The site on this Death-on-curing family protein, from the Terrabacteria group, poses a problem of mixed chemistry. Its helices expose leucines and isoleucines among acidic and basic side chains, so a binder has to cover greasy surface while accommodating charges that favor water.

The target sequence is: MEFPTLSDVLSIHRLIVAETGGQSGLRDQGLLESALKAAENRHYYEEADVIACAATYAYHLCMAHAFIDGNKRVAAAVSETFLLINGWQLRMENVALVDMFLKIADGALLRDAIEEAFRHHAVAIGG

The starting binder is a nanobody (VHH): EVQLVESGGGLVQAGGSLRLSCVASGITYEIKFMAWYRQPPGNERDWVATIIKEKTKYADSVKGRFTVSRDNAKNTLYLQMNSLEPEDTATYYCWDVVFMIWGQGTLVTVSS

This is the structural model for those sequences.
């Protein structure tokens, strides 16, 4: 299983703020690192699969508020890139995906519900 | 606002080659997190290839025949398709993971 690095996430954030014109600041690197470790720890200690780890990234990156701007978009992009690099394509309409991340940020969609949604929509690459 | 425009599709005989282009416009952009998908007639859109930073991955059905490359000076992602087969007939789309946007698609038809 290939996990995103801190450098990967920072690269994604830079692209997002360059397009949106948002503030490029990293408020707390420790919060960012904790969010990334949450998924890795689920894999190593709970034997979480790729889909469960993707949902863990989506939830914790969205809720960590590690960046001044762009936290929802970072969470979405990291989750999607993680799925793709680890052998899963996410078959969701863009509107549904955006709506899901809005609900995560509002606290209306929790980690287990995110995982269920990803399992419903993820298709193995090649299949 | 980012826009993606595919081109280079067309009619080609089996065994032939095509190079598809996906031009990203509307911002200063660096191609790092993109993918190629294809939708065969009457079927779901299916993954073909991914470029994530310096890493590339390919669907088993296209390995050794297709190559993804990029030119960041031109904001263009390429898909070089060699040894084309009738089963490669599809509308090809580029996808930007970060901005969650699709291009309009370019039709590739491979005849026997």

Nothing here is measured in a lab: structures and outcomes alike are computational predictions. Numbering runs sequentially along each chain, without an antibody scheme. Each step modifies the running best, initially the starting nanobody.

## Step 1: Positions 33 and 100

The first replacements are phenylalanine 33 to leucine in CDR1 and methionine 100 to leucine in CDR3. Phe33 rests on the target's Ser11, Ile12, Leu15 and Thr81, while Met100 touches target Leu97 and makes a backbone hydrogen bond to target Asn94.

The variant is predicted to bind far more weakly and is dropped. No reliable binding arrangement emerges, so contacts cannot explain the loss.

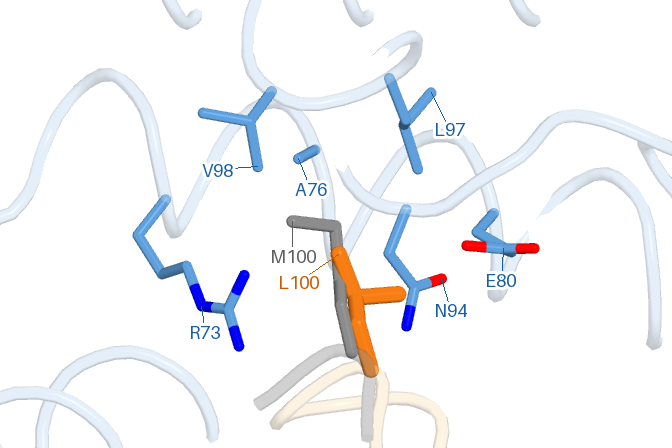
Methionine 100 to leucine is shown with the old side chain gray, the new one orange, and target Arg73, Ala76, Glu80, Asn94, Leu97 and Val98 blue. In every panel, a dashed line is a polar contact in that particular model; the text goes by what most predictions agree on, which may be fewer bonds.

## Step 2: Positions 32 and 57

This step changes lysine 32 to glutamate and lysine 57 to valine. Lys32 sits near the like charge of target Arg14. Lys57, in CDR2, forms a salt bridge with target Glu2 and lies against target Ile85, hydrogen bonding to its backbone.

Predicted binding is about unchanged, and the starting design stays. Glu32 pairs with Arg14, while Val57 only grazes Ile85, so a gain and a loss may cancel.

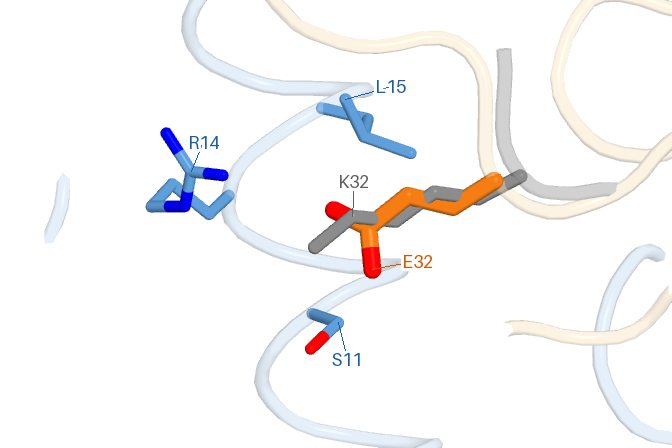
Lysine 32 to glutamate appears beside target Ser11, Arg14 and Leu15.

## Step 3: Position 98

The sole replacement is valine 98 to asparagine, at a CDR3 position nestled against the target's Ile12, Leu15 and Ile16.

It is predicted to diminish binding sharply and is discarded. The complex cannot be modelled with confidence, but a polar amide would probably shed water here without finding hydrogen bond partners.

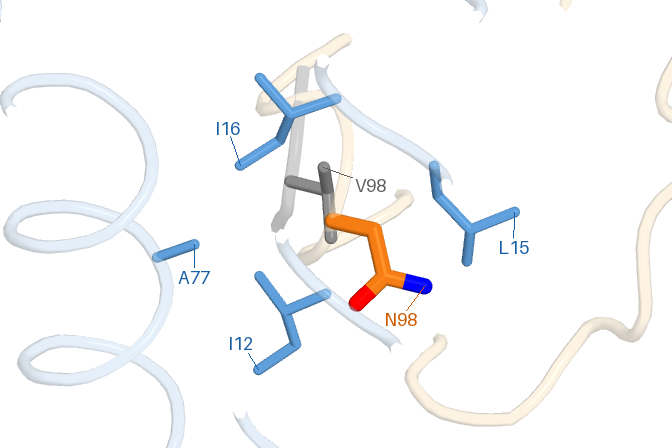
Valine 98 to asparagine appears with target Ile12, Leu15, Ile16 and Ala77.

## Step 4: Position 33

Phenylalanine 33 to leucine now comes alone, removing the ring that covers target Ser11, Ile12, Leu15 and Thr81.

This design is predicted to bind more weakly, so Phe33 stays. Leu33 reaches only Ile12, and the binder's Val98 and Phe99 lose contact with Ile12 and Leu15, respectively. The ring seems to support the packing around it. The larger loss in step 1 suggests that Leu100 adds a cost there.

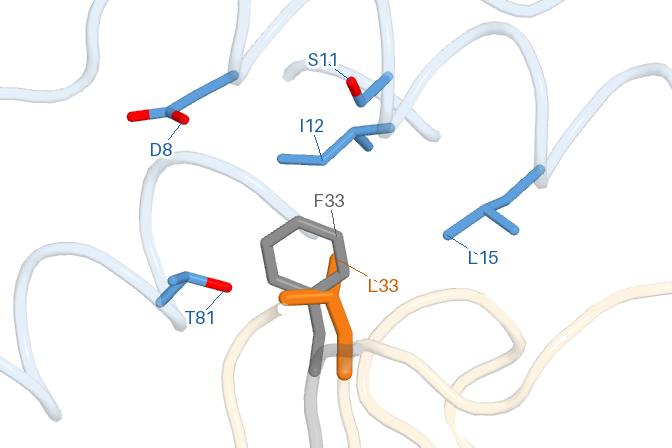
Phenylalanine 33 to leucine is drawn with target Asp8, Ser11, Ile12, Leu15 and Thr81.

## Step 5: Positions 53 and 57

In CDR2, the replacements are lysine 53 to glutamine and lysine 57 to arginine. Lys53 forms a salt bridge with target Asp8, and Lys57 engages target Glu2 and Ile85.

Together they are predicted to boost binding, and both enter the running best. Gln53 hydrogen bonds to Asp8, while Arg57 keeps the Glu2 salt bridge and the packing against Ile85. The binder's Arg45 also gains a backbone hydrogen bond to target Gln89. These contacts do not clearly explain the gain, and neither replacement can claim it alone.

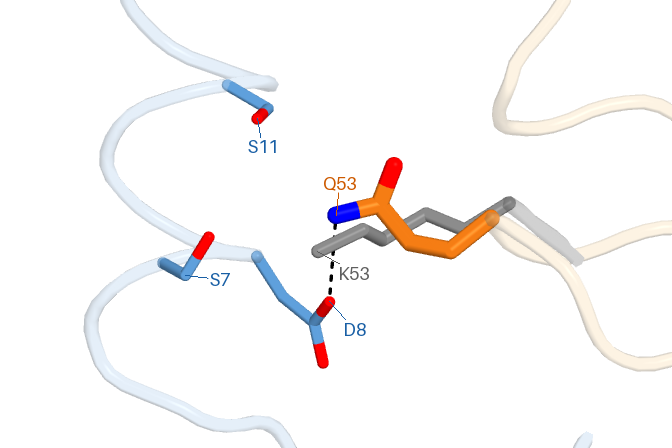
Lysine 53 to glutamine appears beside target Ser7, Asp8 and Ser11.

## Step 6: Positions 33 and 55

Phenylalanine 33 to serine is paired with lysine 55 to leucine. Phe33 now touches target Asp8, Ser11, Ile12 and Leu15, and Lys55 pairs with target Glu2.

The design is predicted to bind much more weakly and is set aside. Its placement on the target is uncertain, though losing both a broad nonpolar face and a salt bridge is a plausible cause.

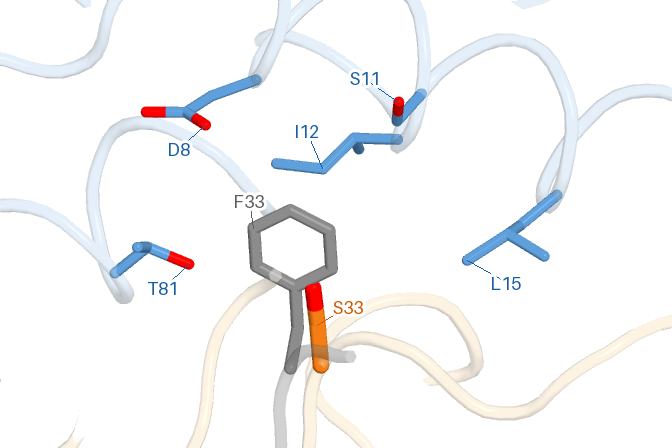
Phenylalanine 33 to serine is shown among target Asp8, Ser11, Ile12, Leu15 and Thr81.

## Step 7: Positions 52 and 100

Next come isoleucine 52 to proline and methionine 100 to isoleucine. Ile52 leans on target Thr81, and Met100 meets target Asn94 and Leu97.

The pair is predicted to diminish binding greatly and is not kept. There is no dependable structure to interpret. Proline may distort CDR2, or isoleucine's branch may fit poorly where flexible methionine lies.

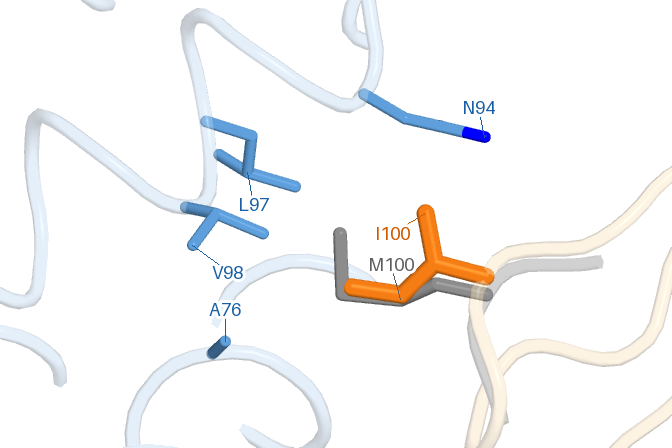
Methionine 100 to isoleucine appears with the target's Ala76, Asn94, Leu97 and Val98.

## Step 8: Positions 52 and 57

This step changes isoleucine 52 to valine and arginine 57 to threonine. Ile52 contacts target Thr81, while Arg57 reaches target Glu2 and Ile85.

The variant is predicted to bind more weakly, leaving the running best in place. Val52 touches Thr81 and Ile85, but Thr57 makes no lasting contact. Lost reach at 57 may contribute, although valine there is tolerated alongside Glu32 in step 2.

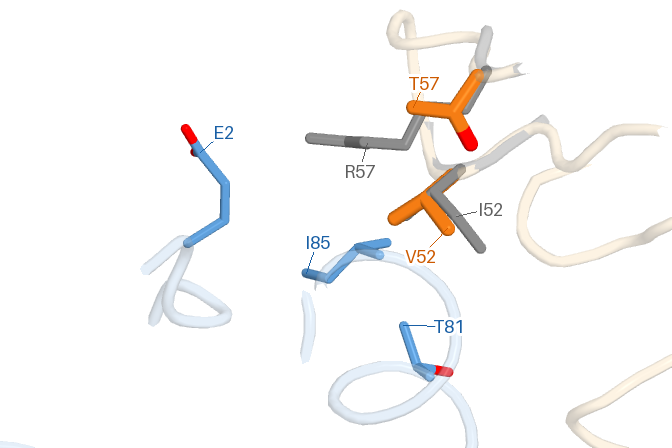
Isoleucine 52 to valine and arginine 57 to threonine are drawn with target Glu2, Thr81 and Ile85.

## Step 9: Positions 29 and 32

CDR1 receives tyrosine 29 to leucine and lysine 32 to arginine. Tyr29 lies on target Leu15, and Lys32 remains near target Arg14.

The design is predicted to bind about as tightly as before, and neither replacement is retained. Leu29 spreads over target Arg14, Leu15 and Ala18, while Arg32 just brushes Leu15. This edge of the interface appears permissive.

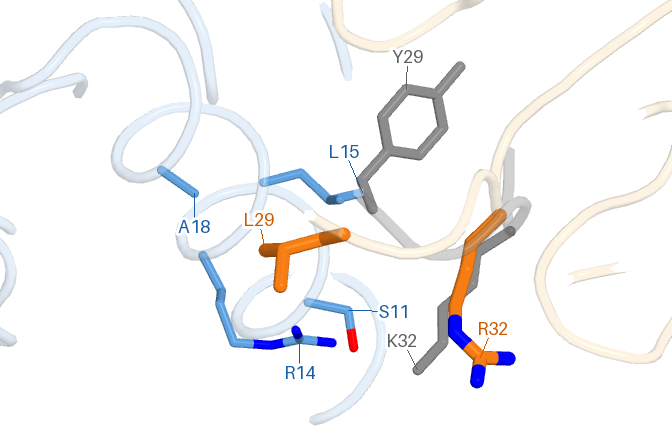
Tyrosine 29 to leucine and lysine 32 to arginine appear with target Ser11, Arg14, Leu15 and Ala18.

## Step 10: Positions 33 and 98

Phenylalanine 33 to tryptophan accompanies valine 98 to tyrosine. Both original residues press against target Ile12 and Leu15, with Val98 also reaching target Ile16.

The result is predicted to bind far more weakly and is dropped. No trustworthy complex is obtained. Larger rings on the same stretch of helix probably overcrowd it.

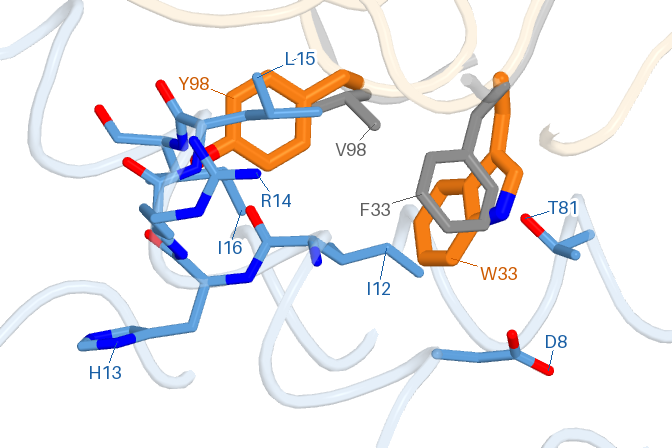
Valine 98 to tyrosine and phenylalanine 33 to tryptophan are overlaid on the earlier design's pose, with target Asp8, Ile12, His13, Arg14, Leu15, Ile16 and Thr81.

## Step 11: Position 100

The only replacement is methionine 100 to arginine. Met100 contacts target Leu97 and makes a backbone hydrogen bond to target Asn94.

This is predicted to boost binding greatly, and the variant becomes the running best. Arg100 keeps contact with both residues, forms a salt bridge with target Glu80, and hydrogen bonds to the backbone of target Leu90 and Met92. Its long stem likely stands in for methionine, while its positive tip satisfies a carboxylate and backbone carbonyls that methionine cannot.

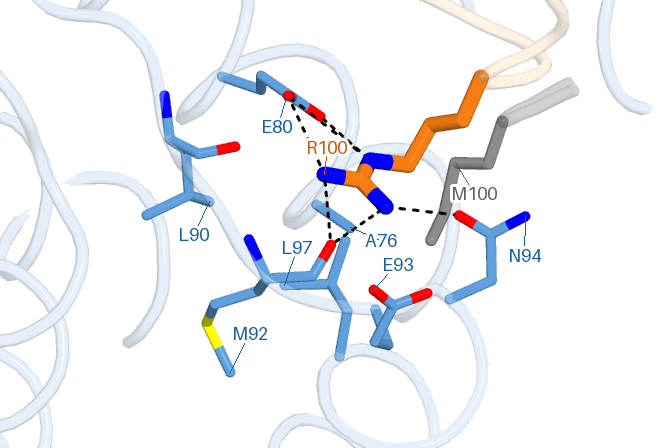
Methionine 100 to arginine is shown among target Ala76, Glu80, Leu90, Met92, Glu93, Asn94 and Leu97.

## Step 12: Positions 33 and 99

The replacements are phenylalanine 33 to valine and phenylalanine 99 to tyrosine. Phe33 covers target Ser11, Ile12 and Leu15, and Phe99 lies against target Leu15 and Glu19.

The variant is predicted to bind much more weakly and is discarded. Val33 touches only target Ile12 and Thr81, whereas Tyr99 preserves its packing and adds a hydrogen bond to the Leu15 backbone. Step 4 makes the missing ring at 33 the likelier cause.

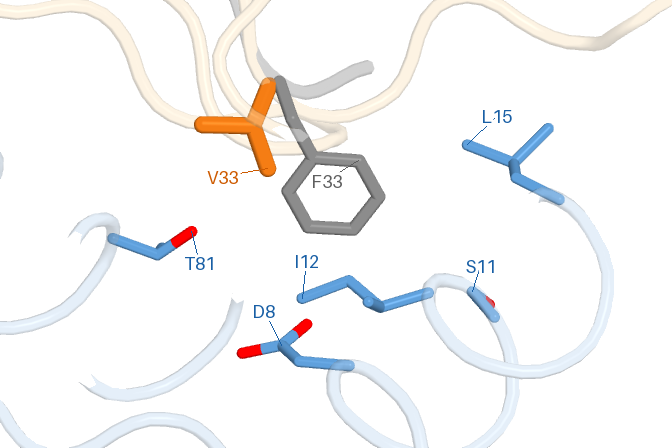
Phenylalanine 33 to valine appears with target Asp8, Ser11, Ile12, Leu15 and Thr81.

## Step 13: Positions 33 and 100

Phenylalanine 33 to tyrosine comes with arginine 100 to glutamate. Phe33 sits on target Ser11, Ile12 and Leu15, while Arg100 engages target Glu80, Leu90, Met92, Asn94 and Leu97.

These replacements are predicted to diminish binding severely, and neither is kept. Tyr33 hydrogen bonds to Ser11 and retains much of the packing. Glu100 still touches Asn94 but loses the hydrogen bonds and brings negative charge beside Glu80, so repulsion probably contributes.

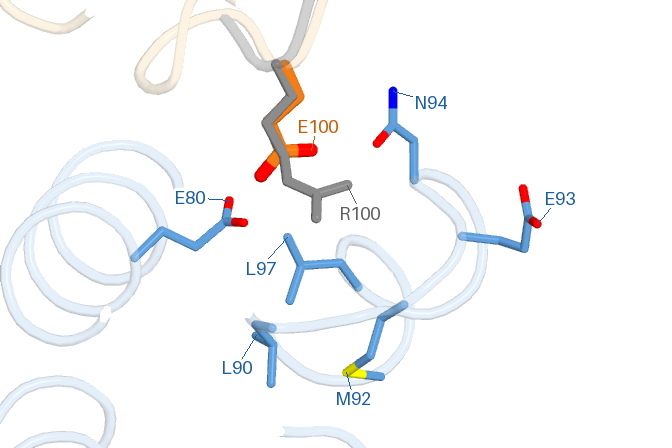
Arginine 100 to glutamate is drawn with target Glu80, Leu90, Met92, Glu93, Asn94 and Leu97.

## Step 14: Positions 57 and 98

This step changes arginine 57 to serine and valine 98 to phenylalanine. Arg57 now rests on target Ile85 and Gly87 and hydrogen bonds to the backbone of target Gly127. Val98 meets target Ile12, Leu15 and Ile16.

The design is predicted to bind far more weakly, so the running best stands. Ser57 has no stable partner. Phe98 gains a backbone hydrogen bond to target Arg73 but leaves Ile12, and the binder's Val97 loses target Glu80 and Thr81. The ring may push CDR3 out of place, though its effect is not isolated.

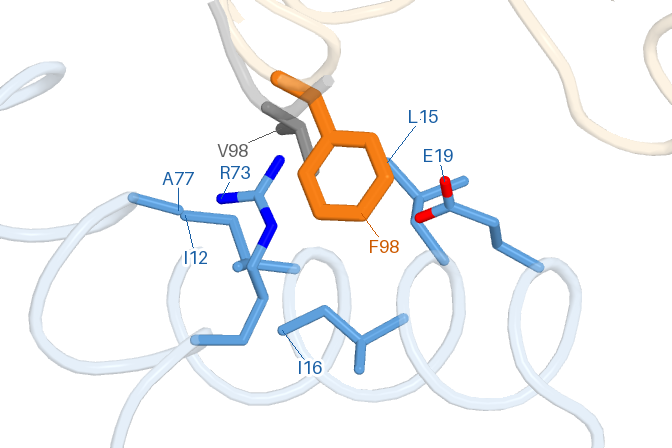
Valine 98 to phenylalanine appears among target Ile12, Leu15, Ile16, Glu19, Arg73 and Ala77.

## Step 15: Positions 28 and 99

Threonine 28 to asparagine is combined with phenylalanine 99 to leucine. Thr28 has no consistent target contact, and Phe99 touches target Leu15 and Glu19.

The variant is predicted to bind more tightly, and both replacements are carried forward. Asn28 skims target Ala18, and Leu99 keeps only Glu19. Meanwhile the binder's Tyr29 regains Leu15, and its Phe33 regains target Asp8 and Thr81. A smaller residue at 99 may let CDR1 settle closer, but Asn28 could also contribute.

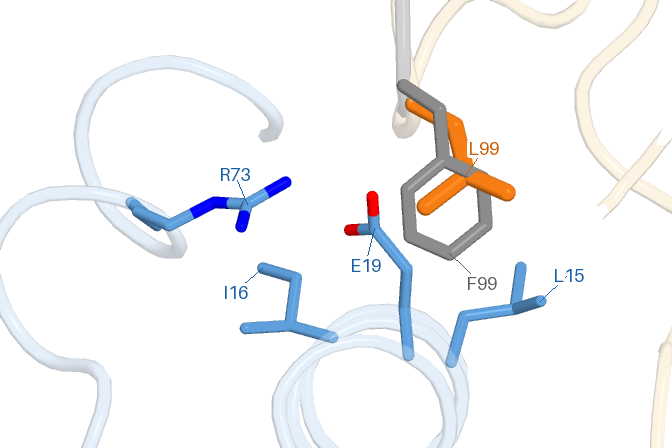
Phenylalanine 99 to leucine is shown beside target Leu15, Ile16, Glu19 and Arg73.

## Step 16: Positions 99 and 100

CDR3 receives leucine 99 to tyrosine and arginine 100 to histidine. Leu99 touches target Glu19, while Arg100 pairs with target Glu80 and contacts target Met92, Asn94 and Leu97.

The combination is predicted to diminish binding and is dropped. His100 keeps those partners, but the salt bridge becomes a hydrogen bond. Tyr99 engages target Leu15 as the binder's Tyr29 loses it. Either histidine's largely neutral ring or renewed bulk at 99 could be responsible.

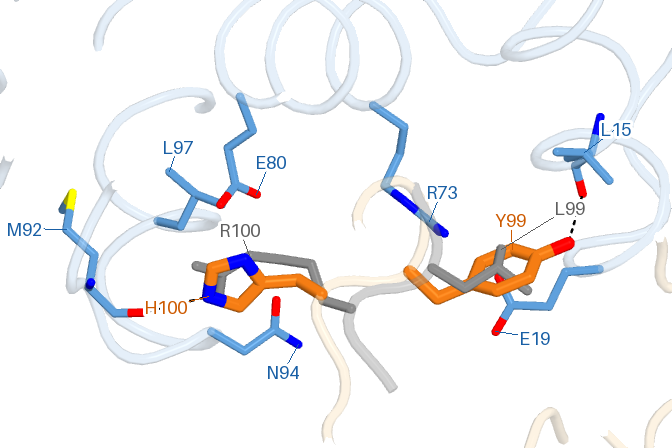
Arginine 100 to histidine and leucine 99 to tyrosine appear with target Leu15, Glu19, Arg73, Glu80, Met92, Asn94 and Leu97.

## Step 17: Positions 57 and 58

The replacements are arginine 57 to lysine and tyrosine 58 to histidine. Arg57 lies along target Ile85, Gly87 and Gly127, hydrogen bonding to the backbone of Ile85 and Gly127. Tyr58 scarcely reaches Gly127.

Predicted binding is essentially level, and neither is adopted. Lys57 retains only the packing on Ile85, and His58 makes no persistent contact, suggesting that those hydrogen bonds add little.

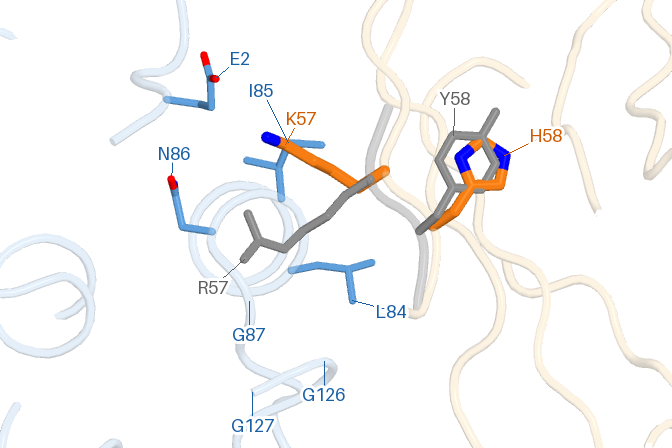
Arginine 57 to lysine and tyrosine 58 to histidine are drawn with target Glu2, Leu84, Ile85, Asn86, Gly87, Gly126 and Gly127.

## The resulting design

The overall best comes from step 15 and carries Asn28, Gln53, Arg57, Leu99 and Arg100. It is predicted to bind far more tightly than the start, with a confidently modelled interface.

Its sequence is: EVQLVESGGGLVQAGGSLRLSCVASGINYEIKFMAWYRQPPGNERDWVATIIQEKTRYADSVKGRFTVSRDNAKNTLYLQMNSLEPEDTATYYCWDVVLRIWGQGTLVTVSS

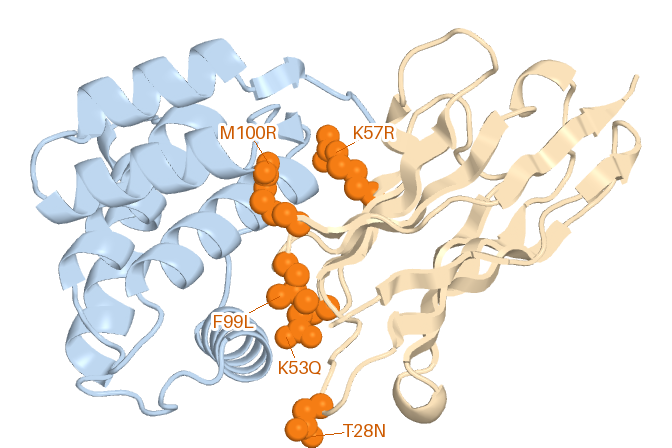
The whole final complex shows the target in pale blue, the binder in pale orange, and side chains that differ from the start as orange spheres.

## What this target wants

The predictions favor a closely fitted nonpolar core over the target's Ile12, Leu15, Ile16 and Thr81. The binder supplies it with phenylalanine at 33 and compact valine at 98, flanked by Ile52 and Val97. Beside that core they favor arginine at binder position 100, long enough to lie on target Leu97 while pairing with target Glu80 and donating hydrogen bonds nearby.

With less certainty, they favor leucine at binder position 99, glutamine at 53 facing target Asp8, and a long basic residue at 57 against target Ile85, all tested only in pairs. Binder positions 29, 32 and 58 appear more forgiving.

The clearest things to avoid in the binder are a smaller side chain at 33 and a polar one at 98. Paired replacements also argue against aromatic bulk at 98 and negative charge at 100.